Researcher: The target is a cold shock domain-containing protein.

Target sequence: MPQGKIKKLTDKGFGFIETETGDLFFHLSAIRDGSFEQLYEGQTVEFESGQGPKGPRAEWVKAVD

Starting binder: LEELRELLKRVFKRYGILDGLVLKAGNNVTIGMEAKSLRAAERTERRIREIFRNAGYGDKVFFTIFRFKGKPHLLVQVNASSEEVFNIIFSAN

Modelled complex:
Amino acid sequence: MPQGKIKKLTDKGFGFIETETGDLFFHLSAIRDGSFEQLYEGQTVEFESGQGPKGPRAEWVKAVD
Amino acid sequence: LEELRELLKRVFKRYGILDGLVLKAGNNVTIGMEAKSLRAAERTERRIREIFRNAGYGDKVFFTIFRFKGKPHLLVQVNASSEEVFNIIFSAN
């Protein structure tokens, strides 16, 4: 599964993952096995990118550690 | 991006939008807006959807309304450049 590092966490419930192809948007609803408040910048996460009915974004995000 | 943030504040303040954040990644612009109420968020979504639909960008704009830290928020993601988004909103207002 692809891994990246959280580059940005906003105070609006979304953030960005730094990936090989650029920054990837994620919304708090895509977080698995945790919550937005538990994440931190620089944290390694697994993710799946996609472009579903809600646009380009991570379909899910999960902390590795 | 600051020009777009200021435009959004100016245009949507009367809709009940309290604060906003604009970020971009690649060819996408993400706009997060705190609204005073759910109805304000819904009203703003309808107007923004109309603006982009009328510009021919209806299939490039995406919306999520949710609560974060107890407050209603409207998230808008546009598959377009920040310059395109600015021009579309500016021309309609």
């Amino acid at each position: 599964m692809p891994q990246g590092k959280i580059k940005k966490l906003t105070d609006k419930g979304f953030g960005f993952i730094e990936t090989e192809t650029g920054d990837l948007f994620f919304h708090l609803s895509a977080i698995r096995d945790g919550s937005f408040e538990q994440l931190y910048e620089g944290q390694t996460v697994e993710f799946e990118s996609g472009q579903g009915p809600k646009g380009p974004r991570a379909e899910w995000v999960k902390a590795v550690d | 991006l600051e020009e777009l943030r200021e435009l959004l504040k100016r245009v949507f303040k009367r809709y009940g939008i309290l604060d906003g954040l604009v970020l971009k990644a690649g060819n996408n612009v993400t706009i997060g807006m705190e609204a005073k109420s759910l109805r304000a968020a819904e009203r703003t979504e309808r107007r923004i959807r109309e603006i982009f639909r009328n510009a021919g960008y209806g299939d490039k704009v995406f919306f999520t309304i949710f609560r974060f830290k107890g407050k209603p928020h409207l998230l808008v993601q546009v598959n377009a450049s920040s310059e395109e988004v600015f021009n579309i909103i500016f021309s309609a207002n």

Modeller: All structures and binding effects here are computed from modelled interfaces, not measured.

Researcher: What does L21R do, in the binder's first strand?

Modeller: The starting design has no reliable position on the target, so Leu21 has no assignable partners. The mutant ranks worse. It is not reliably placed either, so contacts cannot explain why.

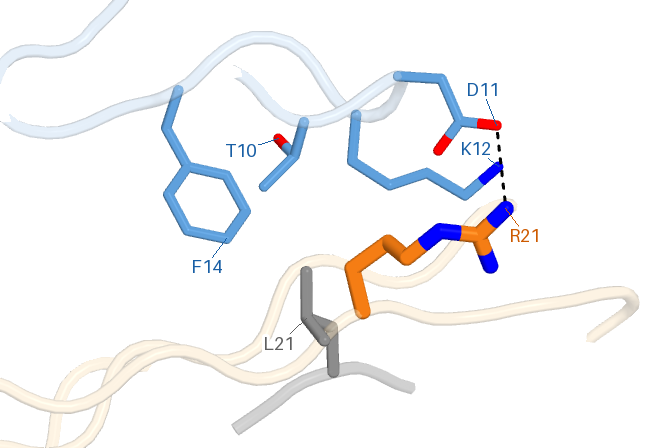
L21R near target Thr10, Asp11, Lys12 and Phe14, with the old side chain gray, the new one orange and target residues blue. These views use one predicted model apiece and draw its polar contacts as dashes; the description keeps to bonds found in a majority of the models.

Researcher: And F62L, in the third strand?

Modeller: What binder Phe62 touches is equally uncertain. Replacing its ring with leucine is expected to hurt, and the binding arrangement stays unresolved.

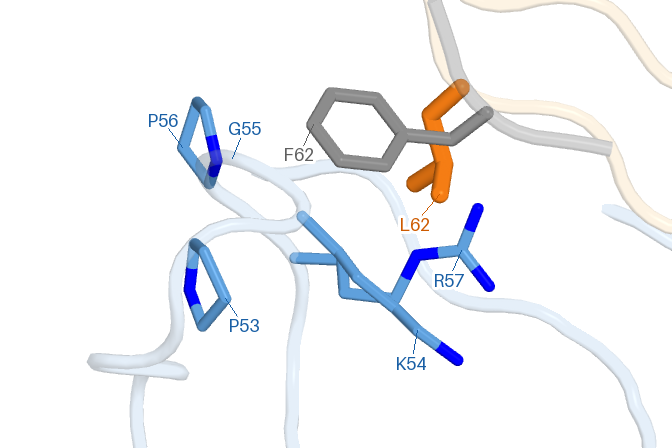
F62L beside target Pro53 through Arg57.

Researcher: What about L21I together with L75Y, in the fourth strand?

Modeller: Neither binder leucine has dependable contacts. The pair ranks worse. With no trustworthy pose and both mutations made together, neither can be singled out.

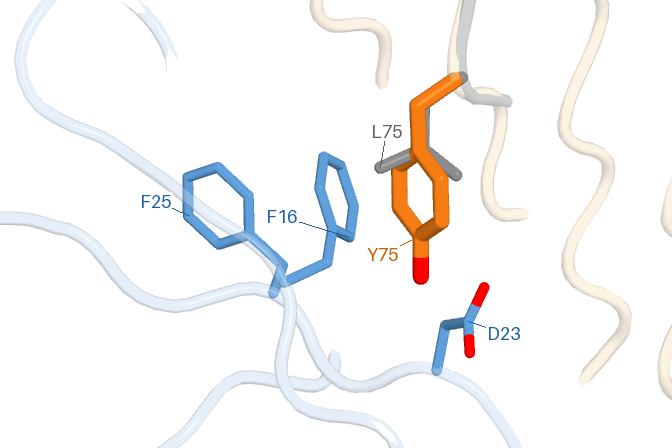
L75Y near target Phe16, Asp23 and Phe25, with the old binder overlaid on the new pose.

Researcher: How does Q77E fare, also in the fourth strand?

Modeller: Binder Gln77 has no defined partners in the starting design. Trading its amide for a negative charge leaves the ranking about the same, and the pose remains doubtful.

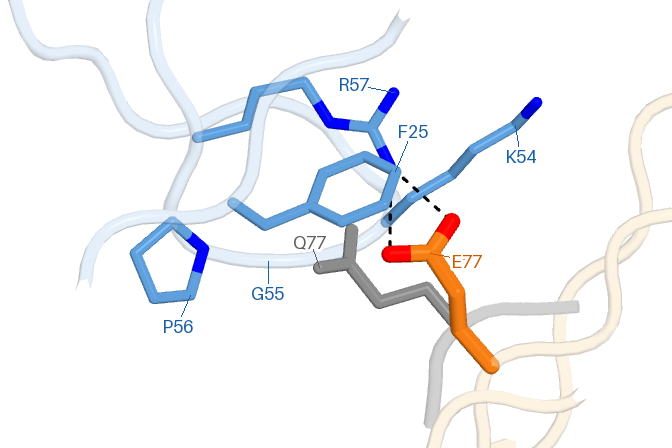
Q77E with target Phe25 and Lys54 through Arg57.

Researcher: And F68H, in the third strand?

Modeller: Binder Phe68 cannot be placed against the target either. Histidine is predicted to be harmless, though it brings no clear gain and no settled pose.

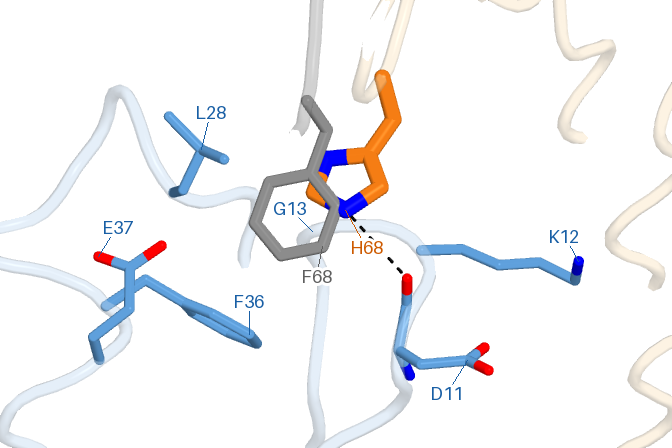
F68H near target Asp11, Lys12, Leu28 and Phe36.

Researcher: What does F62Q do?

Modeller: The partners of binder Phe62 are still unknown. This mutant ranks about level with the start. Without a credible pose, it is unclear why glutamine is tolerated where leucine is not.

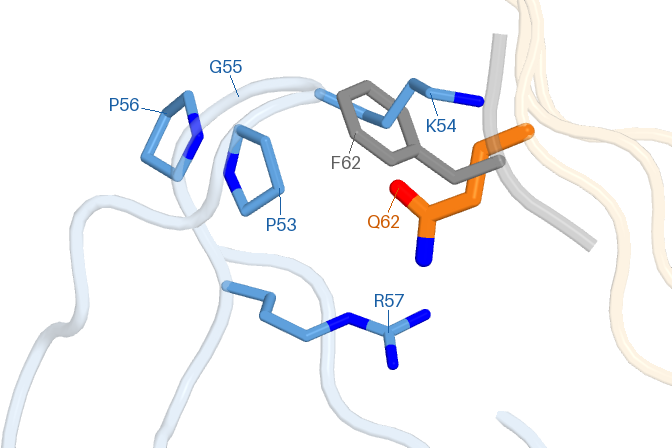
F62Q alongside target Pro53 through Arg57.

Researcher: And L75R?

Modeller: Binder Leu75 has no firm contacts to compare. A positive charge in its place is predicted to be harmful. The placement is again uncertain, and the starting design remains the current lead.

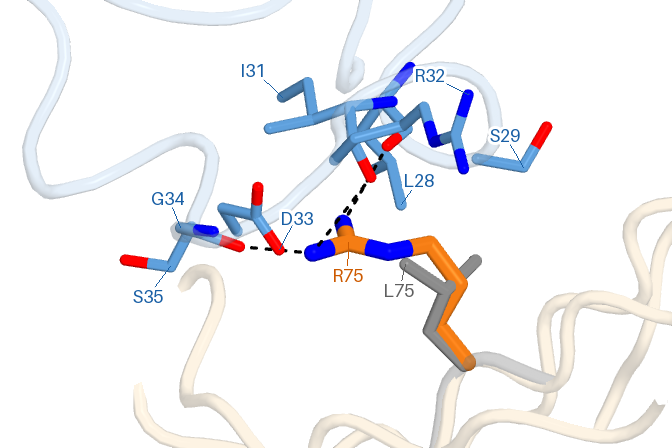
L75R near target Leu28, Arg32 and Asp33, with the old binder superimposed on the new pose.

Researcher: What about T30Y, in the second strand?

Modeller: Binder Thr30 likewise has no identifiable partners. The modelled interface improves greatly, and this mutant becomes the current lead. The binder now has a defined pose, with Tyr30 against target Phe14, Phe16 and Phe25. A broad ring probably covers this aromatic patch on the target's strands as a short threonine cannot.

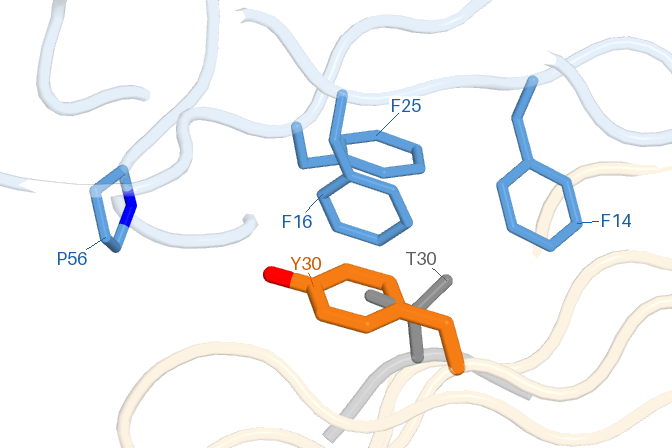
T30Y with target Phe14, Phe16, Phe25 and Pro56.

Researcher: With Tyr30 kept, what do L21Y and L75F do together?

Modeller: In the current lead, binder Leu21 rests against target Thr10, Lys12 and Phe14, and binder Leu75 against target Phe14 and Phe25. The mutant ranks far worse. It loses the reliable pose, perhaps because larger rings crowd the interface, though either mutation could be responsible.

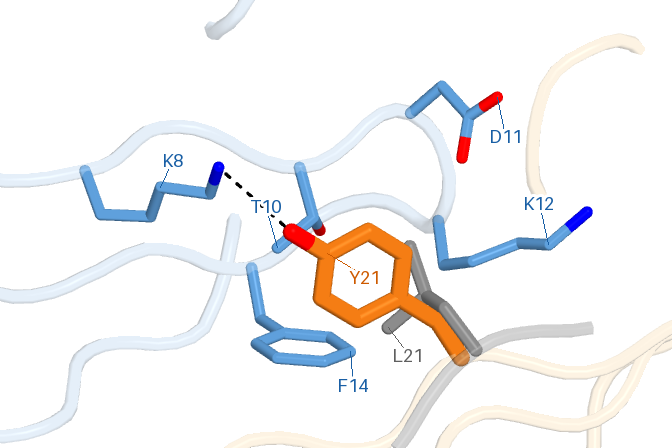
L21Y near target Lys8, Thr10, Lys12 and Phe14.

Researcher: How about F68I?

Modeller: Binder Phe68 lies against the target's Asp11, Lys12 and Gly13 loop and reaches its helical residues Leu28 and Phe36. The modelled interaction gets weaker. Isoleucine keeps only Lys12 and Leu28, suggesting that a flat ring spans this site better. That would fit the tolerance of histidine, although that result comes from a design with no settled pose.

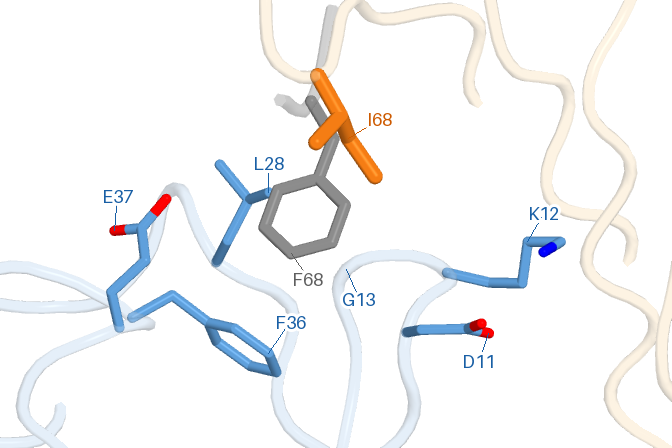
F68I among target Asp11, Lys12, Gly13, Leu28 and Phe36.

Researcher: And L23E, in the first strand?

Modeller: Binder Leu23 touches target Lys8 and Phe16. The mutation is expected to help, and it joins T30Y in the current lead. Glu23 keeps both partners, adds target Phe14 and forms a salt bridge with Lys8. Its methylene groups probably preserve the packing while its carboxylate pairs with the lysine's charge.

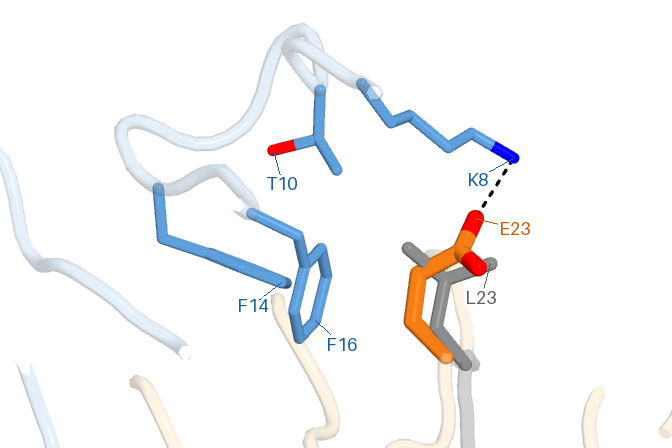
L23E with target Lys8, Thr10, Phe14 and Phe16.

Researcher: What does H73R do, in the fourth strand?

Modeller: Binder His73 sits against target Lys12. The modelled interface deteriorates. Arg73 puts a positive charge near that lysine, and the repulsion probably outweighs a new contact between binder Phe68 and target Glu37.

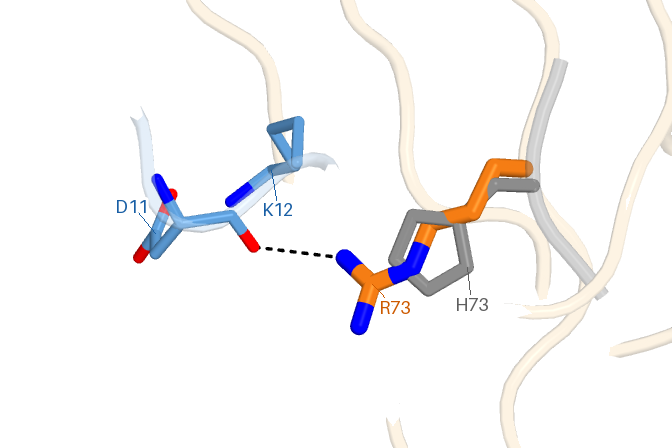
H73R beside target Asp11 and Lys12.

Researcher: And Q77W?

Modeller: Binder Gln77 hydrogen-bonds to target Arg57 and to the backbone of target Lys54. Tryptophan is predicted to be harmful. It keeps the backbone bond and leans on Lys54, while binder Leu75 gains contact with target His27. However, the Arg57 bond disappears, as does one from binder Thr64 to Lys54. Extra packing seems a poor exchange for these polar links.

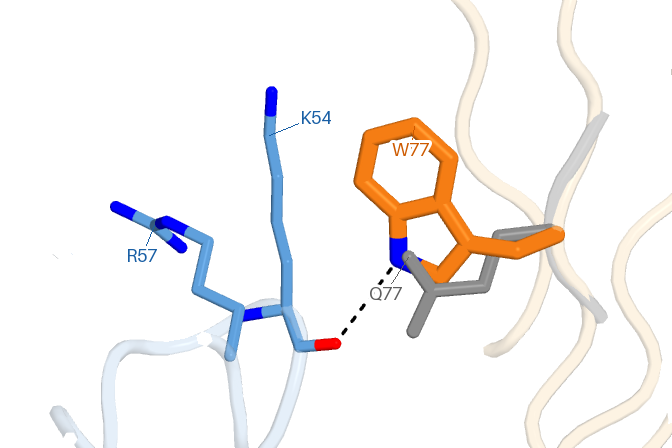
Q77W next to target Lys54 and Arg57.

Researcher: What about D19F with L21E, both in the first strand?

Modeller: Binder Asp19 lies against target Lys12 and forms a salt bridge with it, despite the nearby negative charge of target Asp11. Binder Leu21 meets target Thr10, Lys12 and Phe14. The mutant ranks worse than the current lead. Phe19 only grazes Lys12, Glu21 loses Phe14 and brings its own charge near Asp11, and binder Phe68 no longer touches Asp11. The lost bridge, reduced packing and repulsion may all contribute, but their shares cannot be separated.

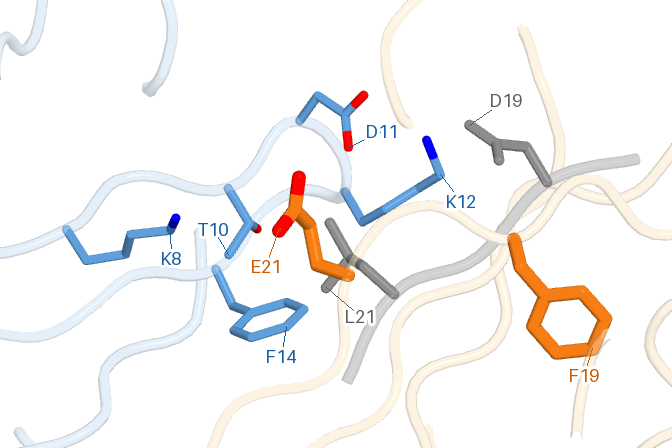
D19F and L21E with target Thr10, Asp11, Lys12 and Phe14.

Researcher: How does F66S fare, in the third strand?

Modeller: Binder Phe66 covers target Gly13, His27 and Leu28. Serine is expected to hurt. Ser66 hydrogen-bonds to His27 and binder Phe68 picks up target Glu37, but these apparently do not replace the surface the ring buries.

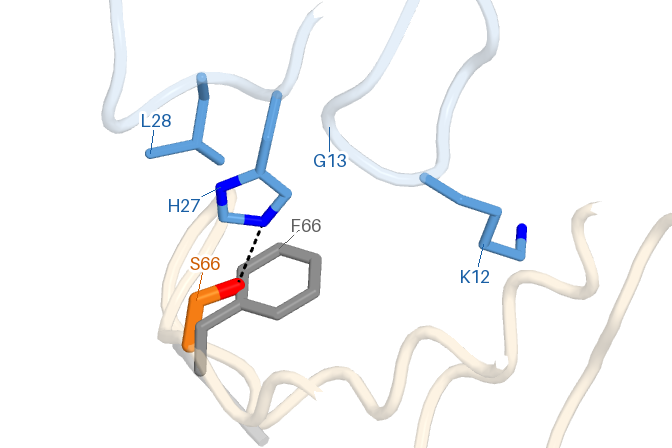
F66S near target Lys12, Gly13, His27 and Leu28.

Researcher: And L21V combined with N28W, in the second strand?

Modeller: Binder Leu21 contacts target Thr10, Lys12 and Phe14, while binder Asn28 has no consistent partner. The modelled interaction gets much stronger, and both mutations enter the current lead. Val21 keeps the leucine's partners, and Trp28 lies along the target loop of Lys54, Gly55 and Pro56. Binder Phe63 also gains a backbone hydrogen bond to Lys54, and binder Gln77 now touches target Phe25. The broad indole may secure that loop while valine maintains the existing packing, but neither mutation appears alone, so the gain belongs to the pair.

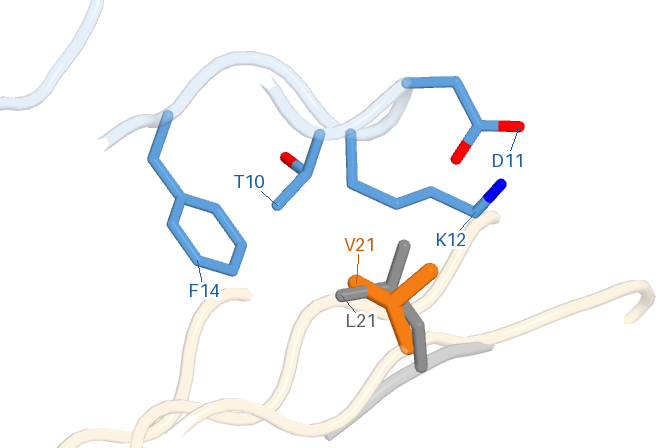
L21V beside target Thr10, Asp11, Lys12 and Phe14.

Researcher: Which design ranks best overall?

Modeller: The one carrying L21V, L23E, N28W and T30Y. It ranks far better than the start, and its interface is predicted with confidence.

Its sequence: LEELRELLKRVFKRYGILDGVVEKAGNWVYIGMEAKSLRAAERTERRIREIFRNAGYGDKVFFTIFRFKGKPHLLVQVNASSEEVFNIIFSAN

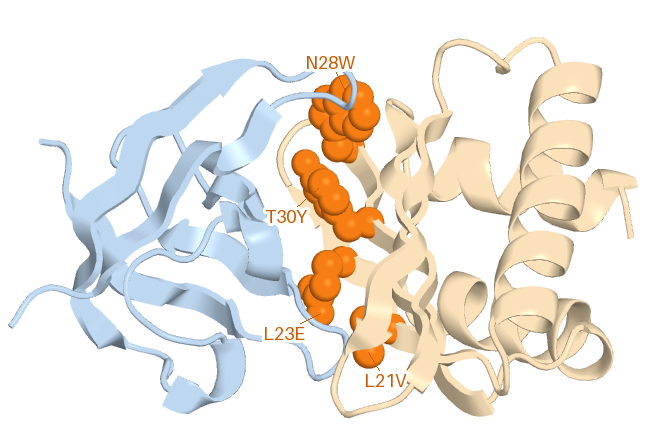
The whole final complex, with the target pale blue, the binder pale orange and the side chains that differ from the start as orange spheres.

Researcher: What does this target want from a binder?

Modeller: The predictions favor a sheet of strands presenting aromatic side chains at particular sites. Binder Tyr30, on target Phe14, Phe16 and Phe25, has the clearest support. Binder Phe66 and Phe68, around target Gly13 and Leu28, outrank serine and isoleucine respectively. Binder Trp28, on the target's Lys54 to Pro56 loop, is favored in combination with Val21.

They also favor matching polar groups: binder Glu23 for target Lys8, binder Gln77 for target Lys54 and Arg57, and probably binder Asp19 for target Lys12.

Binder positions 21 and 75 appear to suit modest aliphatic side chains, valine or leucine at 21 and leucine at 75, though much of that evidence comes from paired mutations, and even isoleucine at 21 belongs to a pair that ranks worse. The predictions argue against charges or large rings at those positions, against a positive charge beside target Lys12, and against bulk at binder position 77 that costs hydrogen bonds.